Designing a nanobody against a bacterial RES domain protein

Our target is a bacterial RES domain protein: MLDPDNVPAVGPNERLSRFILTKRHVNQETKLPKADAFVPHPYDELSVTRDLDASEQEVWQAGHDVAQQRSKPLMGRCDVIAASYVGQKLKTVPDPVDGNPNHVNVALWPSDKPQQRLIALEIAAVATFVPTPTADLS

Our starting nanobody, numbered sequentially along its chain: EVQLQESGGGLVQAGGSLRLSCAASGSLSNVLFMGWYRQAPGKQREVVAVITSDGRTLYVDSVKGRFTISRDNAKNTVYLQMNSLKPEDTAVYYCNVEFEGPDGREEWGKGTLVTVSS

Every structure and binding effect here is predicted by computation rather than measured.

We begin with p.Arg56Asn in the nanobody's CDR2, and it ranks far worse than our starting template. The arginine hydrogen-bonds to the backbone of target Leu108 and Trp109 and rests against Pro110. Shorter asparagine may struggle to reach that loop from here, but the model cannot place this design reliably.

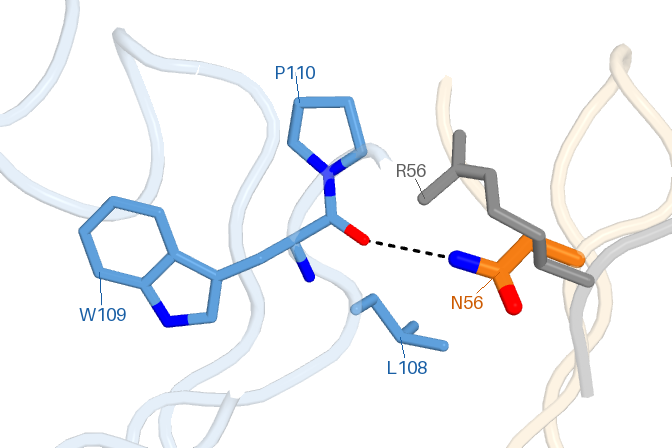
p.Arg56Asn beside target Leu108, Trp109 and Pro110, with the old side chain gray, the new orange and the target blue. The close-ups each come from a single predicted structure, whose polar contacts are dashed; the description keeps to bonds found in a majority of the models.

Next come p.Thr52Gly and p.Arg56Ala in CDR2, with p.Pro102Ser in CDR3. The predicted loss is large. The original residues touch the target's Leu108 loop and its Ala83, and every replacement is smaller. With no dependable pose, we cannot apportion the blame.

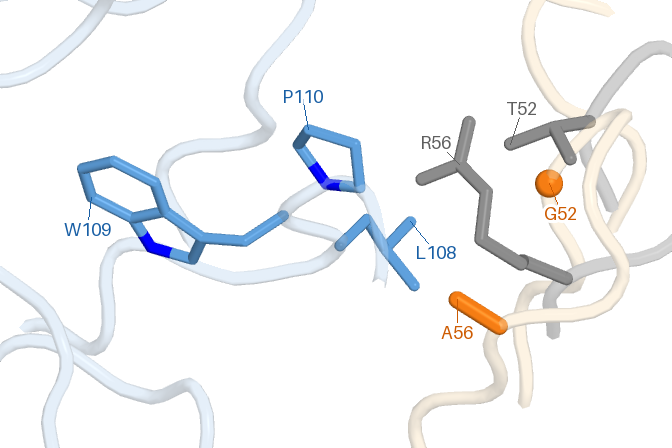
p.Arg56Ala and p.Thr52Gly near target Leu108, Trp109 and Pro110.

With p.Pro102Met, predicted affinity increases. Proline touches Ala83 on a target helix, while methionine keeps that contact and reaches Gly87 too. A flexible, nonpolar chain plausibly suits a surface made of such small residues. This becomes the template.

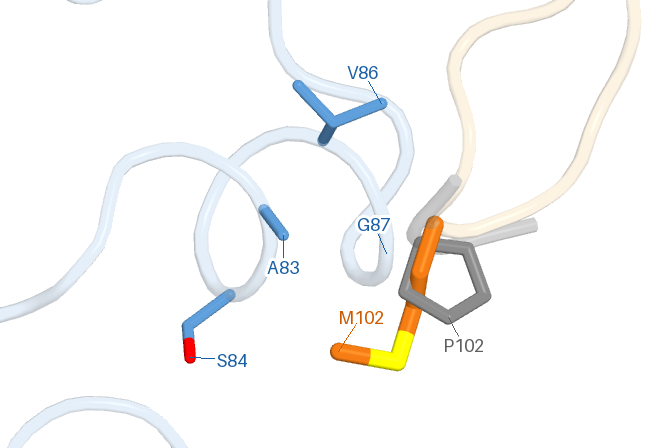
p.Pro102Met beside target Ala83, Val86 and Gly87.

On this template we revisit p.Arg56Asn, which ranks far worse. This time we can see the contacts: asparagine keeps the hydrogen bond to the backbone of target Trp109, but loses the one to Leu108 and the contact with Pro110. That thinner grip probably explains the drop.

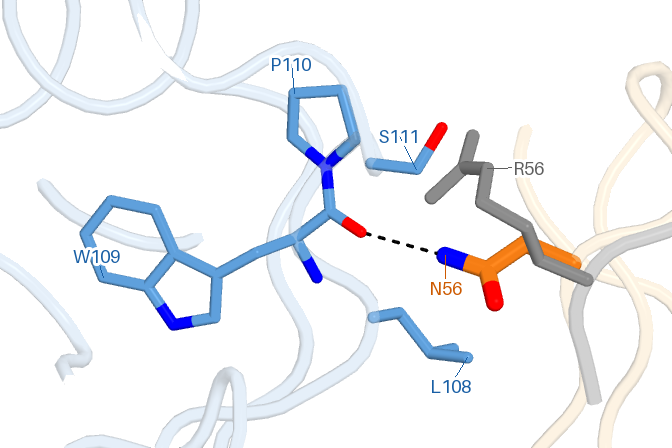
p.Arg56Asn beside target Leu108, Trp109 and Pro110.

Now we combine p.Ser29Asp in CDR1, p.Arg56Asn and p.Gly104Phe in CDR3, for a predicted loss. Position 29 makes no lasting contact either way, and Asn56 only grazes the target loop. Where glycine just brushed target Val86, phenylalanine covers Gly11, Pro12, Ala82, Ala83 and Val86. However, the nanobody's Glu100 loses its salt bridge to target Lys89, and its Met102 leaves Gly87.

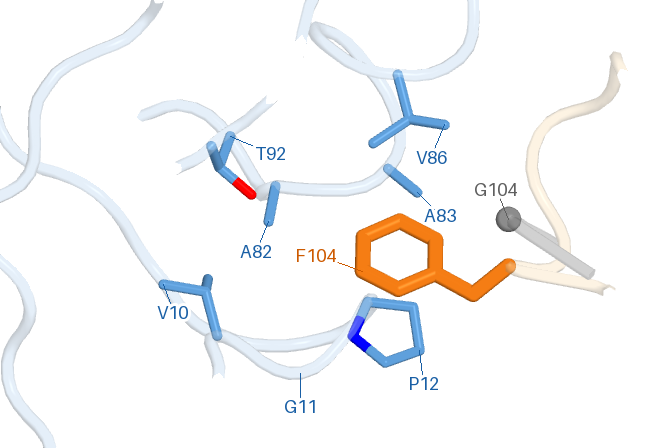
p.Gly104Phe among target Gly11, Pro12, Ala82, Ala83 and Val86.

Together, p.Leu32Gly in CDR1, p.Val50Phe in CDR2 and p.Met102Ala are expected to hurt badly. We trim side chains that lie against target Lys89 and the helix, while adding bulk beside target Lys91 and Leu108. Lost contact or crowding could be responsible, but the pose is too uncertain to tell.

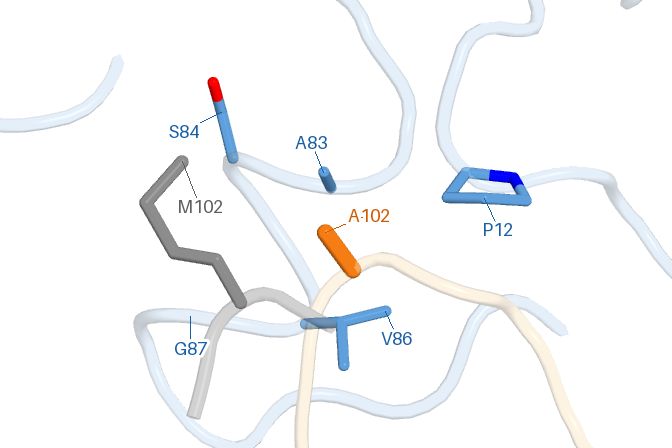
p.Met102Ala beside target Ala83, Val86 and Gly87.

Take p.Phe33Asp in CDR1, with p.Val50Asp and p.Arg56Phe. By the model, this design is much less likely to bind, and it has no trustworthy pose. Nanobody Phe33 and Val50 both lie against target Lys91 and Leu108. Acids might seem good partners for lysine, but burying them beside leucine is probably costly. Phenylalanine also cannot supply arginine's side-chain hydrogen bonds.

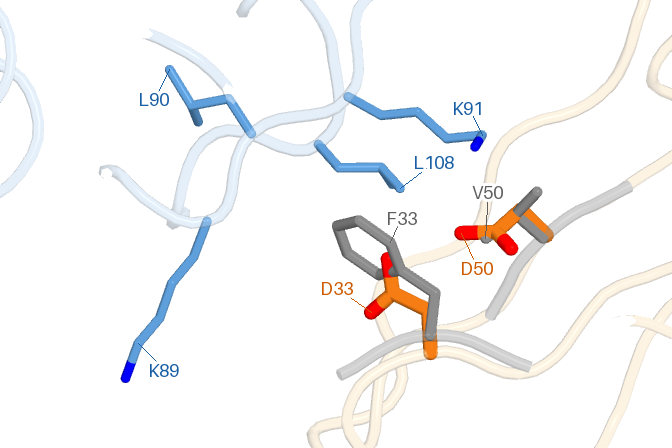
p.Phe33Asp and p.Val50Asp, laid onto the earlier pose, near target Lys91 and Leu108.

Alone, p.Gly104Phe ranks about the same. The ring rests on target Pro12, Ala83 and Val86, where glycine hardly touched anything. The contacts do not explain why this brings no benefit, and we keep our template.

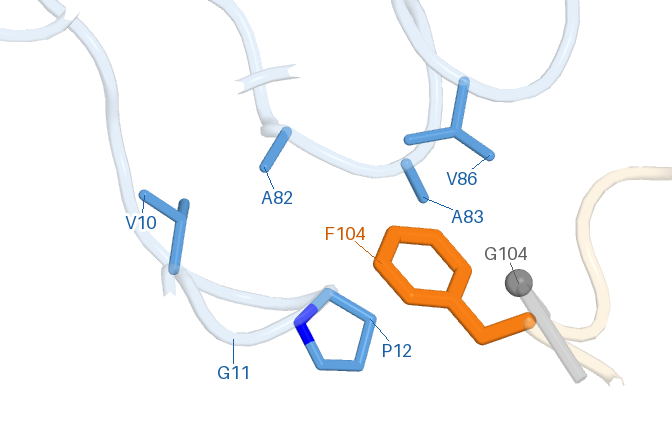
p.Gly104Phe beside target Pro12, Ala83 and Val86.

For p.Thr52Asn, predicted affinity decreases. Threonine's contact with target Leu108 gives way to a hydrogen bond to the backbone of Lys89, a residue that nanobody Phe33 and Ser53 now engage too. In the framework, Lys43 loses its bond to target Asp5, and Gln44 switches its bond from target Asn6 to Val7. These trades apparently do not pay in this setting.

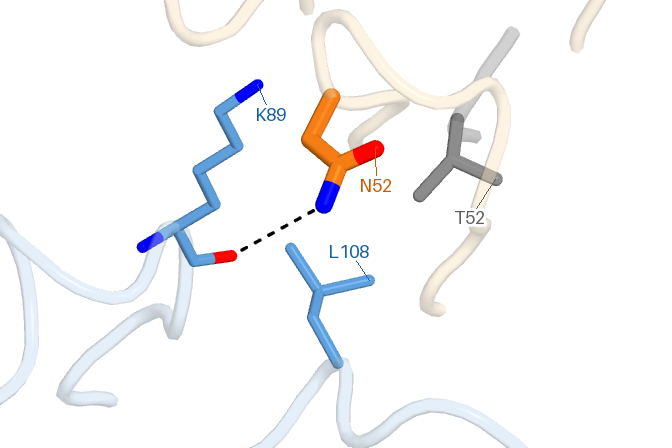
p.Thr52Asn beside target Lys89 and Leu108.

Then comes p.Val50Ala, a large predicted loss. Valine touches both Lys91 and Leu108 of the target, whereas alanine reaches only the lysine. Nanobody Thr52 also loses Leu108, although Leu58 picks up Lys91. This suggests that valine's branches help hold CDR2 against the target's leucine.

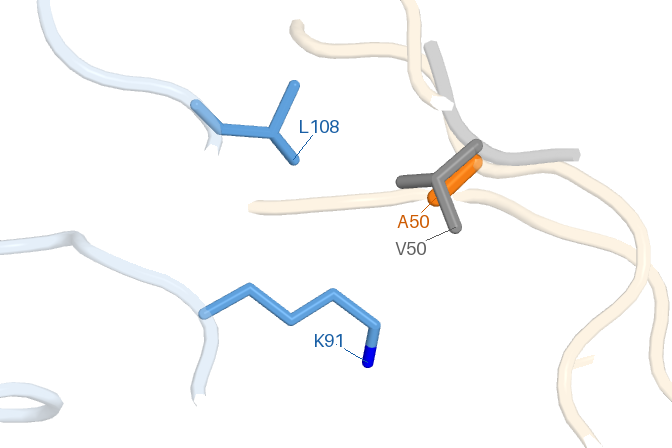
p.Val50Ala beside target Lys91 and Leu108.

The design with p.Leu32Ile, p.Phe33Arg and p.Arg56Lys ranks far worse, and its placement is uncertain. Isoleucine reshapes the contact with target Lys89, and lysine lacks arginine's broad hydrogen-bonding tip. At position 33, a positive charge would sit near target Lys89 and Lys91. Any of these could contribute.

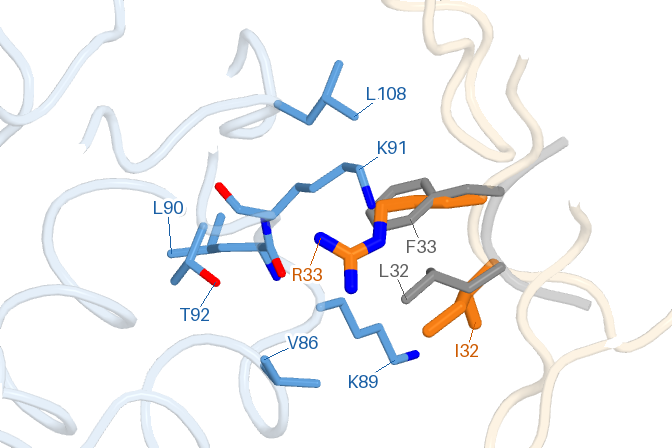
p.Phe33Arg and p.Leu32Ile, laid onto the earlier pose, near target Lys89, Lys91 and Leu108.

With p.Arg56Met, predicted affinity decreases sharply, and the model finds no convincing pose. Methionine offers length, but its side chain cannot donate hydrogen bonds to the backbone of target Leu108 and Trp109. Length alone seems insufficient here.

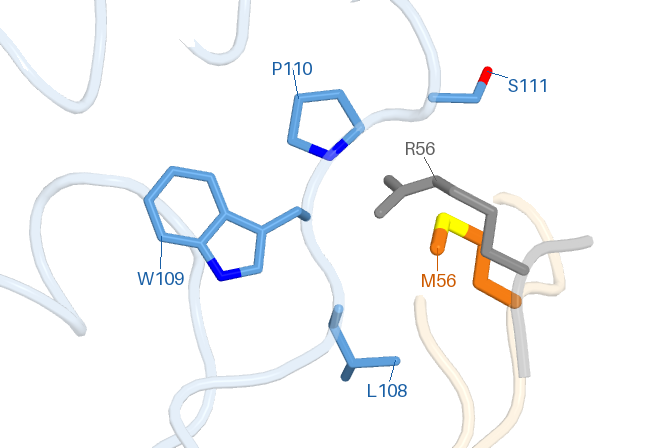
p.Arg56Met near target Leu108, Trp109 and Pro110.

Combining p.Phe33Asp, p.Arg56Glu and p.Met102Ser is expected to hurt greatly. We remove the ring that lies on target Leu90, Lys91 and Leu108, swap a hydrogen-bond donor for an acid, and shorten the side chain facing the helix. Lacking a reliable complex, we cannot separate their effects.

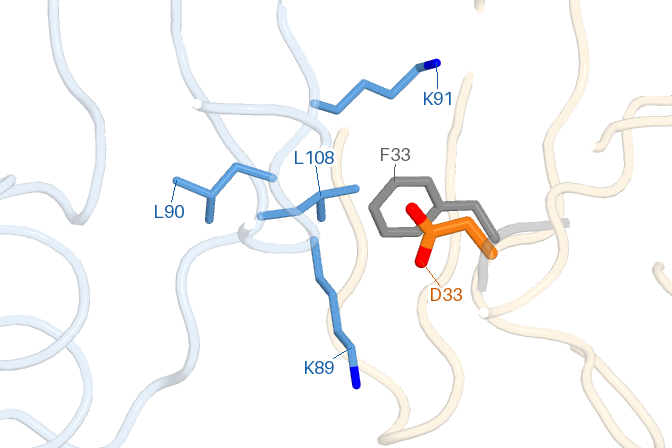
p.Phe33Asp, laid onto the earlier pose, near target Leu90, Lys91 and Leu108.

Now we put together p.Thr52Asn, p.Arg56Asn and p.Gly104Phe, and the design ranks better. Asn52 bonds to the backbone of target Lys89, while Asn56 nestles against Leu108, Trp109 and Pro110 without arginine's hydrogen bonds. Phe104 spreads over target Val10, Gly11, Pro12, Ala82, Ala83 and Val86, and nanobody Phe33 gains Val86 and Lys89. The framework again trades bonds to target Asp5 and Asn6 for one to Val7.

None of these changes helps alone, so the benefit seems to depend on their combination, perhaps through a slightly different seating of the nanobody. We carry all three into the new template.

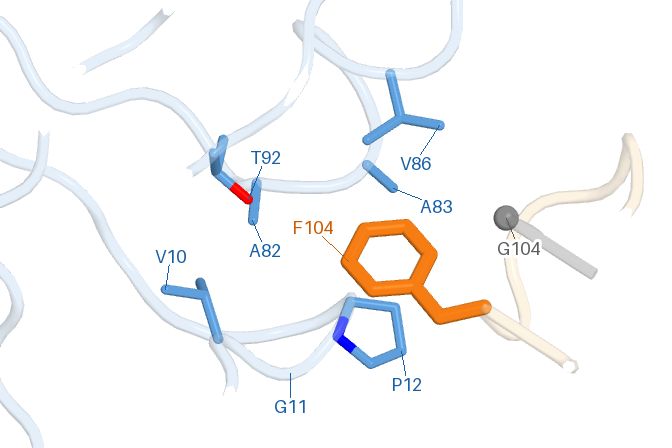
p.Gly104Phe among target Val10, Gly11, Pro12, Ala82, Ala83 and Val86.

From here, p.Phe104Asp gives a predicted loss. Of the ring's broad footprint on the target, aspartate keeps only Pro12. Nanobody Met102 also leaves target Ala83, though Ser53 gains a bond to Lys89. A short, charged side chain seems a poor match for this nonpolar patch.

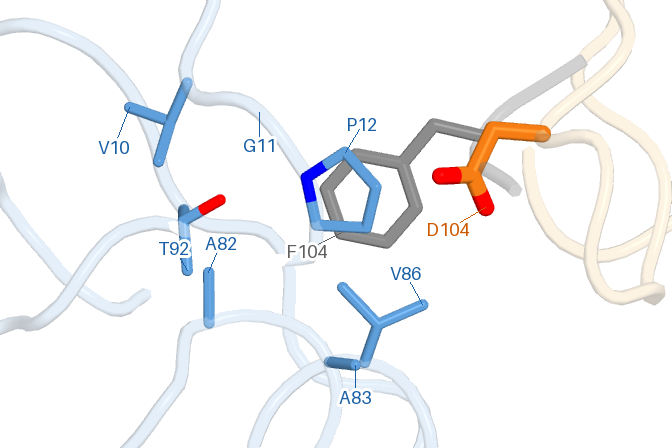
p.Phe104Asp near target Pro12, Ala83 and Val86.

With p.Phe33Glu, p.Asp54Glu in CDR2 and p.Asn56Ser, the design is much less likely to bind, by the model. An acid replaces the central ring, the side chain forming a salt bridge with target Lys89 lengthens, and the one against the Leu108 loop shrinks. No pose is credible enough to single out a cause.

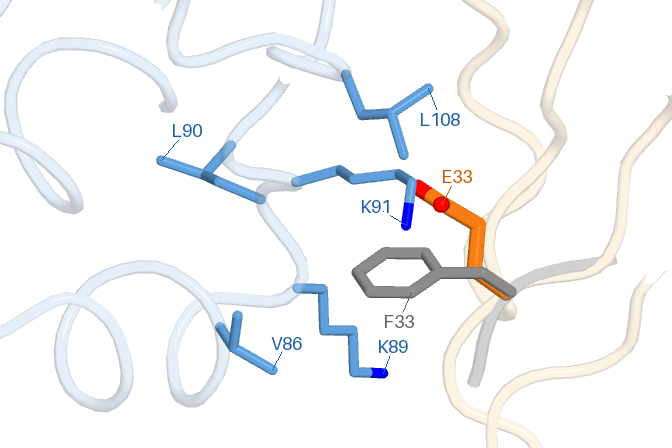
p.Phe33Glu, laid onto the earlier pose, near target Val86, Lys89, Lys91 and Leu108.

Consider p.Phe104Tyr, for which predicted affinity decreases steeply. Tyrosine adds just a hydroxyl, yet retains only target Pro12 and Val86. Nanobody Phe33 loses Val86, and Met102 loses Ala83. The patch may lack room or a partner for that hydroxyl, though the contacts do not explain why tyrosine fares worse than aspartate.

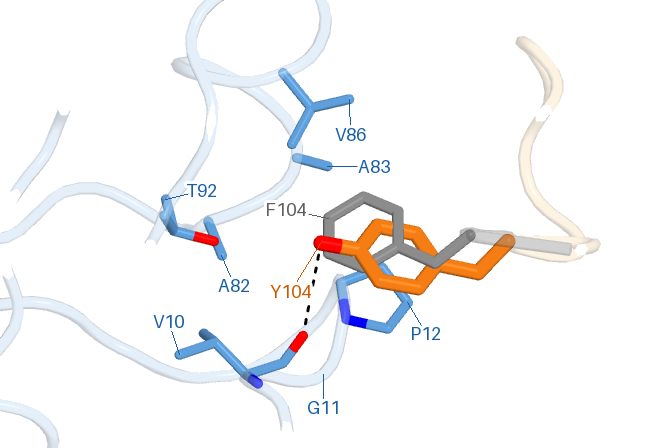
p.Phe104Tyr near target Pro12, Ala83 and Val86.

In CDR2, p.Leu58Met brings a predicted gain. Both side chains lie against target Ala107 and Leu108, so the contacts offer no clear reason, although unbranched methionine may settle more easily. This becomes the template.

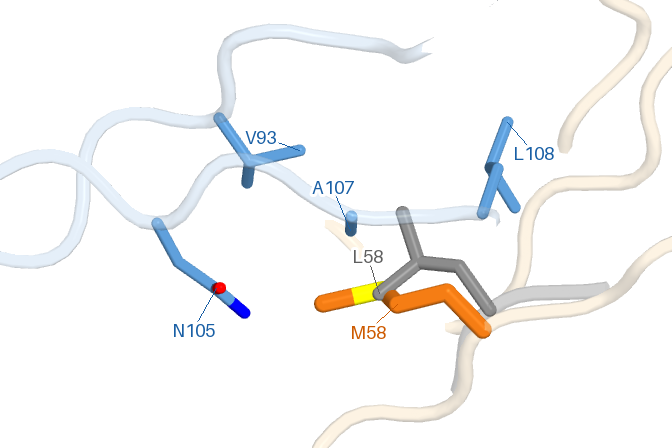
p.Leu58Met beside target Ala107 and Leu108.

That design is our best overall. It carries p.Thr52Asn, p.Arg56Asn, p.Leu58Met, p.Pro102Met and p.Gly104Phe, ranks far better than the start, and has a confidently predicted interface.

Its sequence is: EVQLQESGGGLVQAGGSLRLSCAASGSLSNVLFMGWYRQAPGKQREVVAVINSDGNTMYVDSVKGRFTISRDNAKNTVYLQMNSLKPEDTAVYYCNVEFEGMDFREEWGKGTLVTVSS

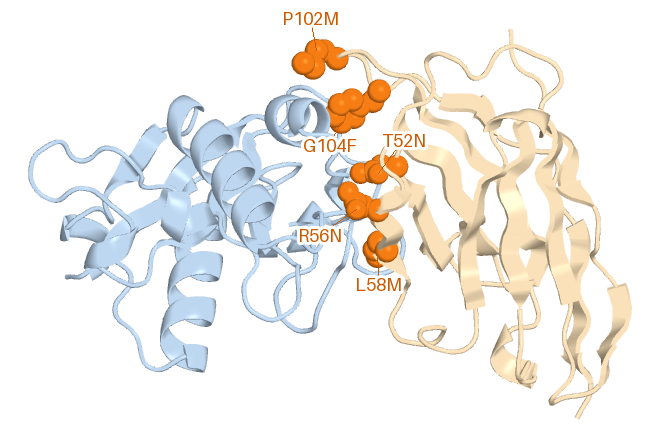
The whole final complex, with the target pale blue, the nanobody pale orange and side chains differing from the start as orange spheres.

So what does this target want? The predictions favor nonpolar cover around its Leu108, supplied by the nanobody's Phe33, Val50 and Met58. At the target's helix and nearby Pro12 loop, they favor methionine at nanobody position 102 and phenylalanine at 104. The best model also pairs the target's lysines with acids: nanobody Asp54 with Lys89, and Glu98 with Lys91. Facing the target's Leu108 to Pro110 loop, position 56 does well with arginine in the original setting, and with asparagine when Asn52 and Phe104 accompany it.

The predictions argue against shrinking nanobody Val50, putting aspartate or tyrosine at 104, or replacing Arg56 alone with asparagine or methionine. They also disfavor every design with a charge at 33, although those always include other changes. Above all, they favor treating nanobody positions 52, 56 and 104 as a set.